Researcher: The target is calaxin from Oryzias: MSSASKKAIQALAETISKKVEHFNKKEVECLIWKFNALLEAQKHSDGSVSGLDRNQFKVVLHNLFEMTDDFIMDRVFRIFDKDNDGFVTVEEWIQGLSVHFWGTLDEQKKYCFHMYDLKGSGFITRDDIFLLLKDSFHLRLEEEGREDDYQDEQDEINELMEIVLKKMDHDKDGRLSFQDFEKSVKKEELLLEAFGSCLPNFRTKKKFEQQVLEKQQDE

The starting minibinder is: SRRVRMLKGRFRRLFIYYAFSEDPAVRLSYVRQMIDTLEALGEAAEYDPRLMYAYRFFKREAQ

Backbone model:
Amino acid sequence: MSSASKKAIQALAETISKKVEHFNKKEVECLIWKFNALLEAQKHSDGSVSGLDRNQFKVVLHNLFEMTDDFIMDRVFRIFDKDNDGFVTVEEWIQGLSVHFWGTLDEQKKYCFHMYDLKGSGFITRDDIFLLLKDSFHLRLEEEGREDDYQDEQDEINELMEIVLKKMDHDKDGRLSFQDFEKSVKKEELLLEAFGSCLPNFRTKKKFEQQVLEKQQDE
Amino acid sequence: SRRVRMLKGRFRRLFIYYAFSEDPAVRLSYVRQMIDTLEALGEAAEYDPRLMYAYRFFKREAQ
């Protein structure tokens, strides 16, 4: 490890840590080292590549956070890739992890809303709700051995979707704005993840602390 | 784990049905089913702060 490389990382960590809510400078240094190691594992030989592309990022989500749902991983990538240029930069990676693991309730509302806004339309549409609920029903049908009941499944999904809109669509336009979602979650925090898990549990967070931040495990 | 994802989905569906039910007996039935689902989740619910909150809340509701 060169002294010049160490100084460059420390300077970058100083800059990023001032912009990030939930990591100190030491933690940002660890995240920069980890990000650089992930970039070095890439096959790209082009010196212009400064971030993780979609496939590389999804490998990280799978290996470090035990994510297995490709649909969910694509959503997480889009949230981290704030400028939508197809690459997650080191700053975007650190900012996204800050919200994902230590976000305030306000940050979590925005994070989950964007996870559910599948088309990036600024709304959780009727189609979005259908697709999000459908995944849950398919898993249930597989566990119960009733995979050939898709017509009854569609009727159940449509029924549940209408119940959700009735509960949460406060301005009655047939879709959920962020304001509709936020208002509903403010009244009932359990609605935060109504359309599927978006946020890590304590075990995933502890594994991240140990394996990425290199912190000692609590006894 | 596929079972954990299935049980979490079941909890979310039960919660939605509970939220729109007005009949106290029907609401209590959903509460009991949600409690059973959360207990079946075991450590997965204990390690999820939102599910742990739900469990404590619904245990009080059922009393």
């Amino acid at each position: 490890m060169s002294s010049a490389s160490k100084k460059a990382i420390q300077a970058l960590a100083e800059t990023i840590s001032k912009k990030v809510e939930h990591f100190n400078k030491k933690e940002v240094e660890c995240l920069i080292w980890k990000f650089n190691a992930l970039l070095e594992a890439q096959k790209h030989s082009d010196g212009s590549v400064s971030g993780l592309d979609r496939n590389q990022f999804k490998v990280v989500l799978h290996n470090l956070f035990e994510m297995t749902d490709d649909f969910i991983m694509d959503r997480v990538f889009r949230i981290f890739d704030k400028d939508n240029d197809g690459f997650v930069t080191v700053e975007e990676w650190i900012q996204g992890l800050s919200v994902h693991f230590w976000g305030t309730l306000d940050e979590q509302k925005k994070y989950c809303f964007h996870m559910y806004d599948l088309k990036g339309s600024g709304f959780i549409t009727r189609d979005d709700i259908f697709l999000l609920l459908k995944d849950s029903f398919h898993l249930r049908l597989e566990e119960e051995g009733r995979e050939d009941d898709y017509q009854d499944e569609q009727d159940e999904i449509n029924e549940l979707m209408e119940i959700v809109l009735k509960k949460m669509d406060h301005d009655k336009d047939g879709r959920l704005s962020f304001q509709d979602f936020e208002k509903s979650v403010k009244k009932e925090e359990l609605l935060l993840e109504a359309f599927g898990s978006c946020l890590p549990n304590f075990r995933t967070k502890k594994k991240f602390e140990q394996q990425v931040l290199e912190k000692q495990q609590d006894e | 784990s596929r079972r954990v994802r299935m049980l979490k989905g079941r909890f979310r569906r039960l919660f939605i049905y509970y939220a729109f039910s007005e009949d106290p007996a029907v609401r209590l039935s959903y509460v009991r089913q949600m409690i059973d689902t959360l207990e079946a989740l075991g450590e997965a619910a204990e390690y999820d702060p939102r599910l742990m909150y739900a469990y404590r809340f619904f245990k009080r509701e059922a009393q």

Modeller: Every structure and every effect on binding described here is computed, not measured in an experiment.

Researcher: The binder's Phe20, in helix 1, rests against the target's Ile163 and Lys167. Would F20I be expected to raise or lower binding?

Modeller: Lower it, most likely. The variant has no reliably predicted placement on the target, so its contacts cannot explain the loss. The starting design remains the parent sequence.

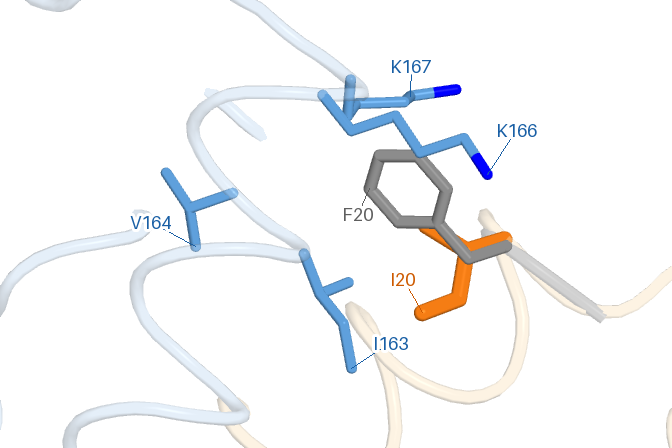
F20I overlaid on the parent's pose near target Ile163 and Lys167, with the old side chain gray, the new one orange and target residues blue. In every panel, a dashed line is a polar contact in that particular model; a bond that most other predictions lack is treated as absent in the text.

Researcher: Phe15, in the same helix, contacts target Glu188, Leu190 and Leu191. Briefly: F15I and binding?

Modeller: A large predicted improvement. Ile15 keeps both leucines and leaves the glutamate, while binder Arg13 gains a hydrogen bond to the backbone of target Ser136, and binder Ile16 reaches target Ala194. A smaller hydrophobic side chain may let the helix settle more snugly. This variant becomes the parent sequence.

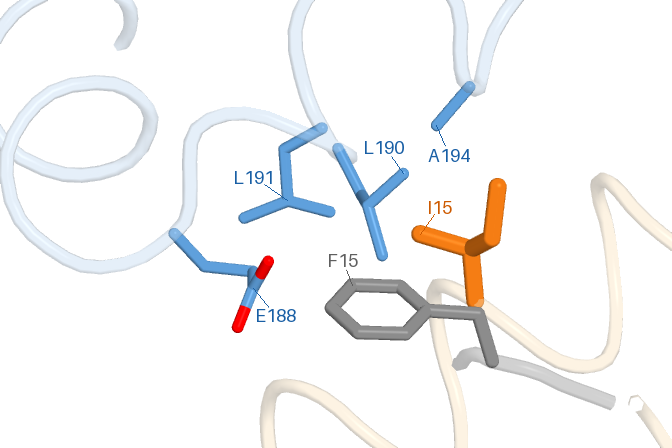
F15I with target Glu188, Leu190, Leu191 and Ala194.

Researcher: Ala25, in binder helix 2, makes no lasting contact with the target. Does A25D hurt binding?

Modeller: No, predicted binding is essentially unchanged. Asp25 finds no partner either, so its charge probably lies too far away to matter. Ala25 stays.

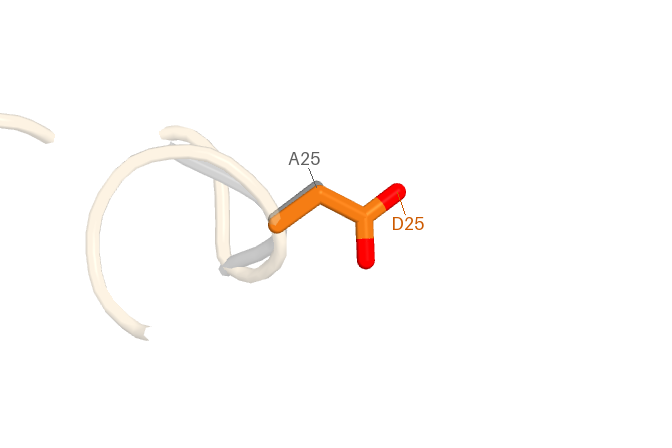
A25D, with no target residue near enough to show.

Researcher: Glu22, in a binder loop, forms a salt bridge with target Lys167. Should E22Q raise or lower binding?

Modeller: Neither, according to the prediction. Neutral Gln22 only grazes the lysine, suggesting that the bridge adds little, as is common where water competes for charged groups. The substitution is not kept.

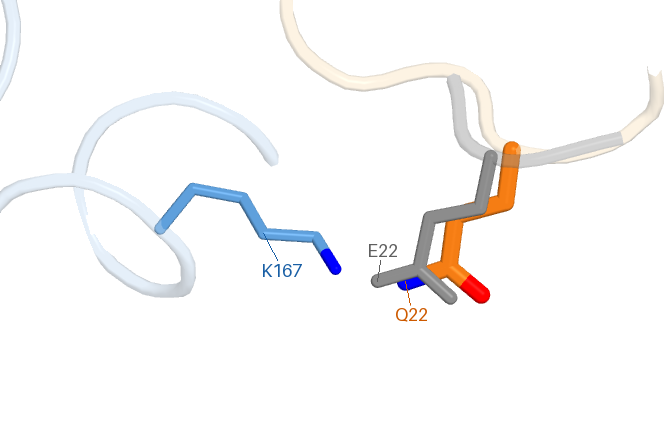
E22Q beside target Lys167.

Researcher: In binder helix 1, Ile16 touches target Leu160, Val164 and Ala194, while Phe20 now touches target Ile163, Lys167, Met168 and Leu191. What does I16L/F20T do to binding?

Modeller: It is predicted to impair it. Leu16 adds target Phe195, but Thr20 loses Met168 and Leu191, and binder Arg13 loses contacts, including a salt bridge to target Glu156. The helix may sit less well, though neither substitution can be blamed alone. The parent sequence stands.

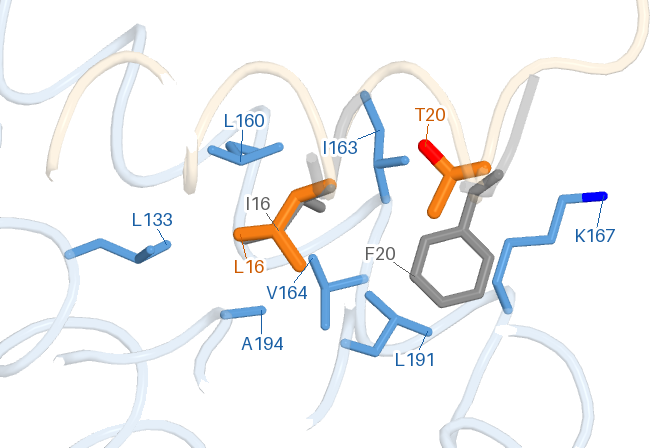
I16L/F20T with target Leu160, Ile163, Val164, Lys167 and Ala194.

Researcher: Tyr47, in binder helix 3, leans on target Arg203. Does Y47E hurt binding?

Modeller: No, it is predicted to help. Glu47 makes a backbone-to-backbone hydrogen bond with target Phe202, and binder Arg50 gains hydrogen bonds to the backbone of target Leu199 and Pro200. Tyrosine makes that same Phe202 bond in the starting design, so glutamate's advantage may lie in a better local fit or in its negative charge near Arg203. Y47E is carried forward.

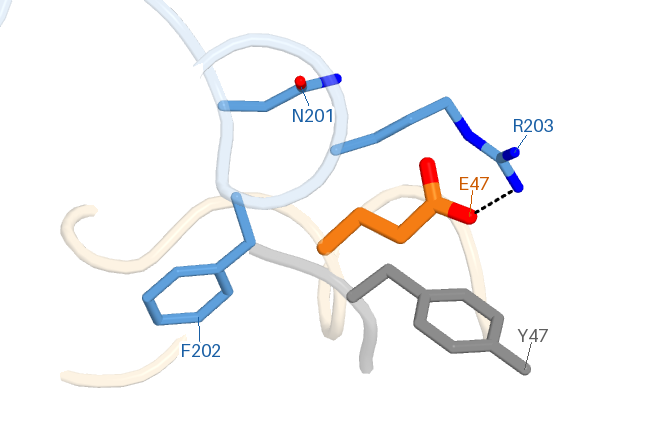
Y47E with target Asn201, Phe202 and Arg203.

Researcher: Binder Phe20 still covers its patch around target Ile163, and Phe58, in binder helix 4, touches target Leu190. Relative to the parent sequence, would F20T/F58L raise or lower binding?

Modeller: Neither; binding is expected to stay about the same. Thr20 keeps only target Ile163 and Lys167, and Leu58 scarcely reaches Leu190. New contacts may compensate: binder Tyr18 meets Leu190, and binder Arg27 pairs with target Glu188. This variant is set aside.

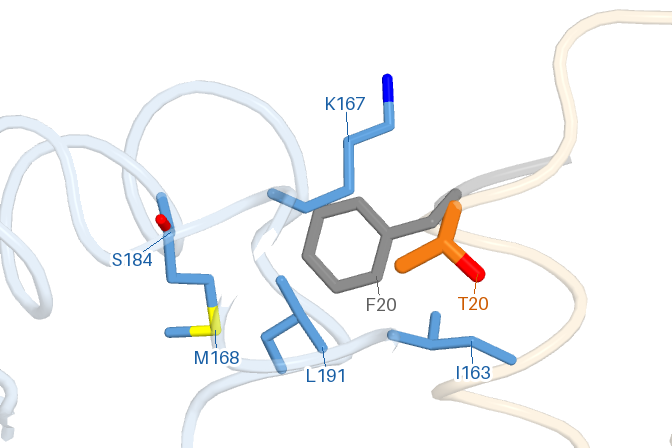
F20T with target Ile163, Lys167, Met168 and Leu191.

Researcher: In binder helix 4, Tyr53 now has no stable target contact, while Phe58 lies against target Leu190. Briefly: Y53K/F58L and binding?

Modeller: Predicted binding improves. Lys53 forms a salt bridge with target Glu189, and as Leu58 largely withdraws from Leu190, binder Tyr18 and Phe57 meet it. The new charge pair is a plausible reason, but neither substitution is tested alone. Both enter the parent sequence.

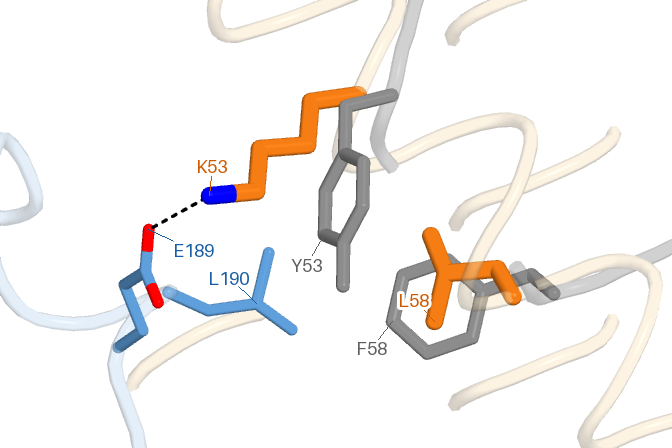
Y53K/F58L with target Glu189 and Leu190.

Researcher: Binder Phe20 contacts target Ile163, Lys167, Met168 and Leu191, and Arg27, in binder helix 2, just brushes target Glu188. Does F20S/R27M hurt binding?

Modeller: No, modelled binding hardly moves. Ser20 only skims Ile163 and Lys167, and Met27 has no steady partner. Binder Ile16 gains Ile163, and the backbone of binder Ala19 hydrogen-bonds to Lys167, perhaps offsetting the lost ring. Position 20 thus seems not to require an aromatic residue, which leaves the F20I result unexplained. Neither substitution is kept.

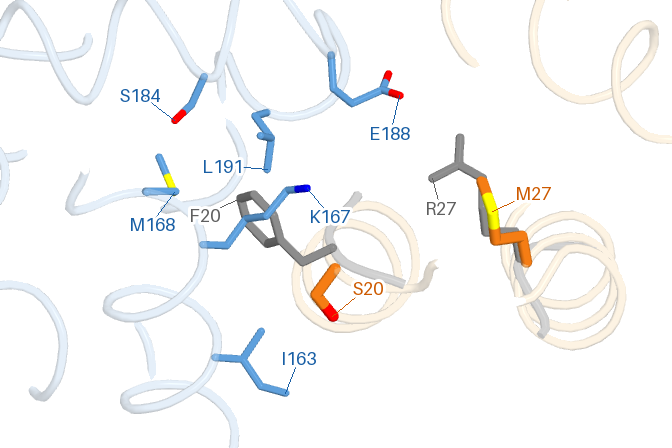
F20S/R27M with target Ile163, Lys167, Met168 and Glu188.

Researcher: Arg50, in binder helix 4, forms a salt bridge with target Glu193 and hydrogen bonds to the backbone of target Leu199 and Pro200. Would R50T be expected to raise or lower binding?

Modeller: Neither, most likely. Thr50 gives up those bonds but still lies against Glu193 and hydrogen-bonds to it. A short polar side chain may be enough here. The parent sequence retains Arg50.

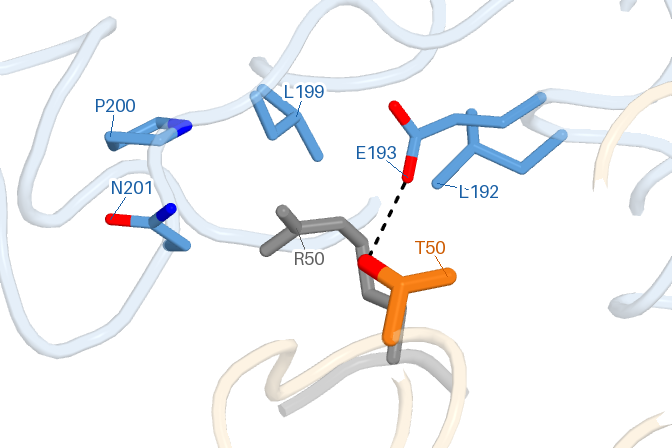
R50T with target Glu193, Leu199 and Pro200.

Researcher: In binder helix 1, Arg13 hydrogen-bonds to target Ser136, pairs with Glu156, and lies against Phe137 and Leu160. Binder Ile16 touches target Leu160 and Val164. How does R13I/I16M affect binding?

Modeller: It impairs predicted binding. Ile13 contacts target Ser136, Phe137 and Arg140, but its side chain can form neither hydrogen bonds nor a salt bridge. Met16 trades Val164 for target Leu132, Leu133 and Ala194. Losing arginine's polar bonds may be the cost, although the two effects cannot be separated here. Both substitutions are dropped.

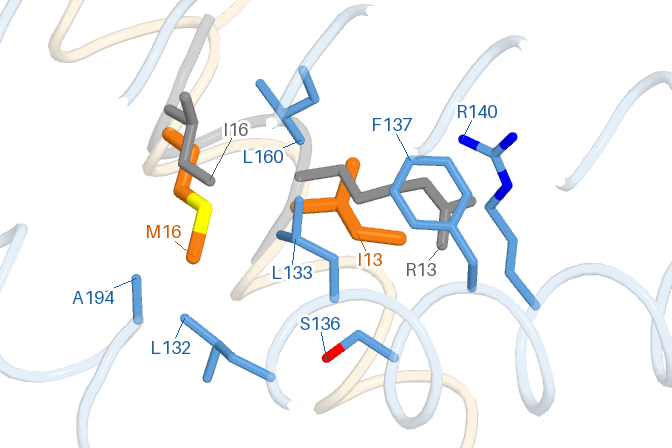
R13I/I16M with target Leu132, Leu133, Ser136, Phe137 and Leu160.

Researcher: Gly9, in binder helix 1, makes only glancing contact with target Ser136. Does G9Y hurt binding?

Modeller: Yes, it is predicted to. Tyr9 presses against target Ser136 and Phe137, but binder Arg13 loses its hydrogen bonds to Ser136, and binder Arg12 loses its packing there. The bulky ring probably crowds out more useful interactions one helical turn away. Gly9 stays.

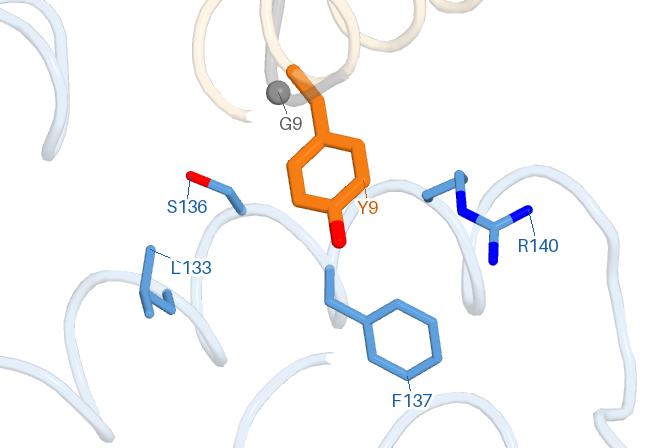
G9Y with target Leu133, Ser136, Phe137 and Arg140.

Researcher: Phe57, in binder helix 4, sits against target Leu190. Should F57H raise or lower binding?

Modeller: Neither; computed binding is about level. His57 has no persistent target contact, so this packing appears dispensable, perhaps because binder Ile15 and Tyr18 also cover Leu190. The parent sequence is unchanged.

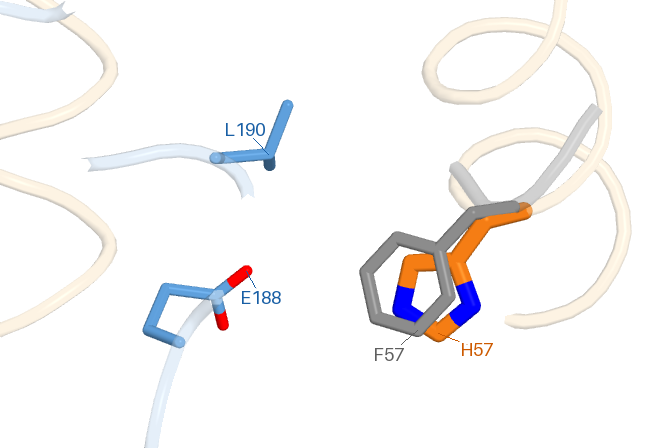
F57H with target Glu188 and Leu190.

Researcher: Binder Arg13 still bonds to target Ser136 and Glu156 and touches Phe137 and Leu160. Briefly: R13L alone and binding?

Modeller: A large predicted loss. Leu13 touches target Ser136, Phe137 and Arg140, as Ile13 does, again without the hydrogen bonds or salt bridge. Both variants suggest that hydrophobic packing cannot replace arginine's polar network at this site. Arg13 is retained.

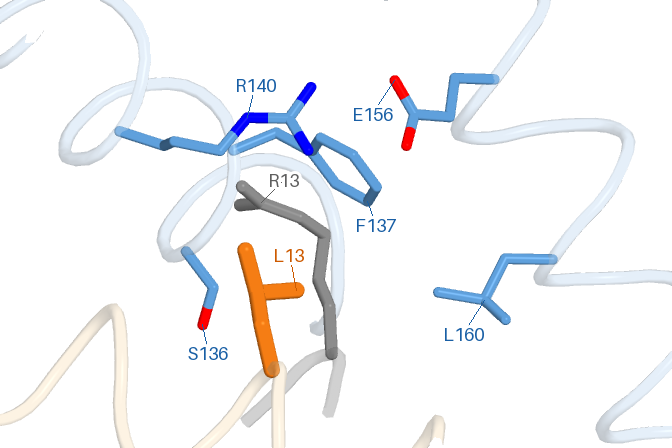
R13L with target Ser136, Phe137, Arg140 and Glu156.

Researcher: Its neighbor in the binder, Arg12, forms a salt bridge with target Asp135 and lies along target Ser136, Ala194, Phe195 and Gly196. Does R12L hurt binding?

Modeller: Yes, binding is expected to weaken. Leu12 keeps only Ser136 and Ala194. Arginine's length and charge probably let it span two stretches of the target more fully than leucine can. Arg12 stays.

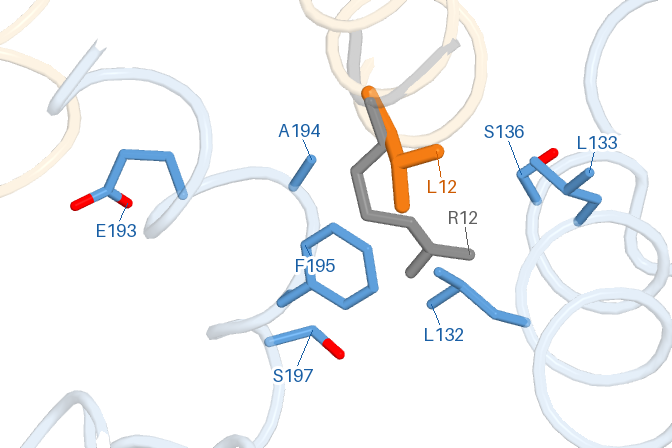
R12L with target Ser136, Ala194 and Phe195.

Researcher: Which design ranks best overall?

Modeller: The one carrying F15I/Y47E/Y53K/F58L, which has a confidently modelled interface and is predicted to bind far better than the start: SRRVRMLKGRFRRLIIYYAFSEDPAVRLSYVRQMIDTLEALGEAAEEDPRLMKAYRFLKREAQ

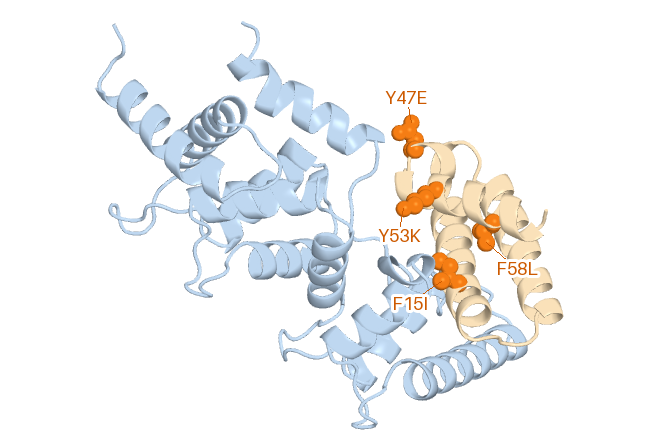
The final complex, with the target pale blue, the binder pale orange and side chains that differ from the start as orange spheres.

Researcher: What does this target want from a binder?

Modeller: The predictions favor a first helix that combines polar anchors with well-fitted hydrophobic side chains. Binder positions 12 and 13 do best with arginine, reaching target Asp135, Ser136 and Glu156, and glycine at 9 appears to leave them room. Isoleucine suits position 15 much better than phenylalanine against target Leu190 and Leu191. Binder Ile16, Tyr17 and Phe20 cover the target helix around Leu160, Ile163 and Val164. Both variants that replace Ile16 fare worse, though each carries a second substitution.

In helices 3 and 4, the favored design offers complementary charges: binder Glu47 near target Arg203, and binder Lys53, introduced together with Leu58, near target Glu189. The single substitutions at binder positions 22, 25, 50 and 57 make little predicted difference, and position 20 accepts small polar residues in some combinations. The predictions argue against hydrophobic replacements for Arg12 or Arg13, a bulky ring at 9, and isoleucine at 20.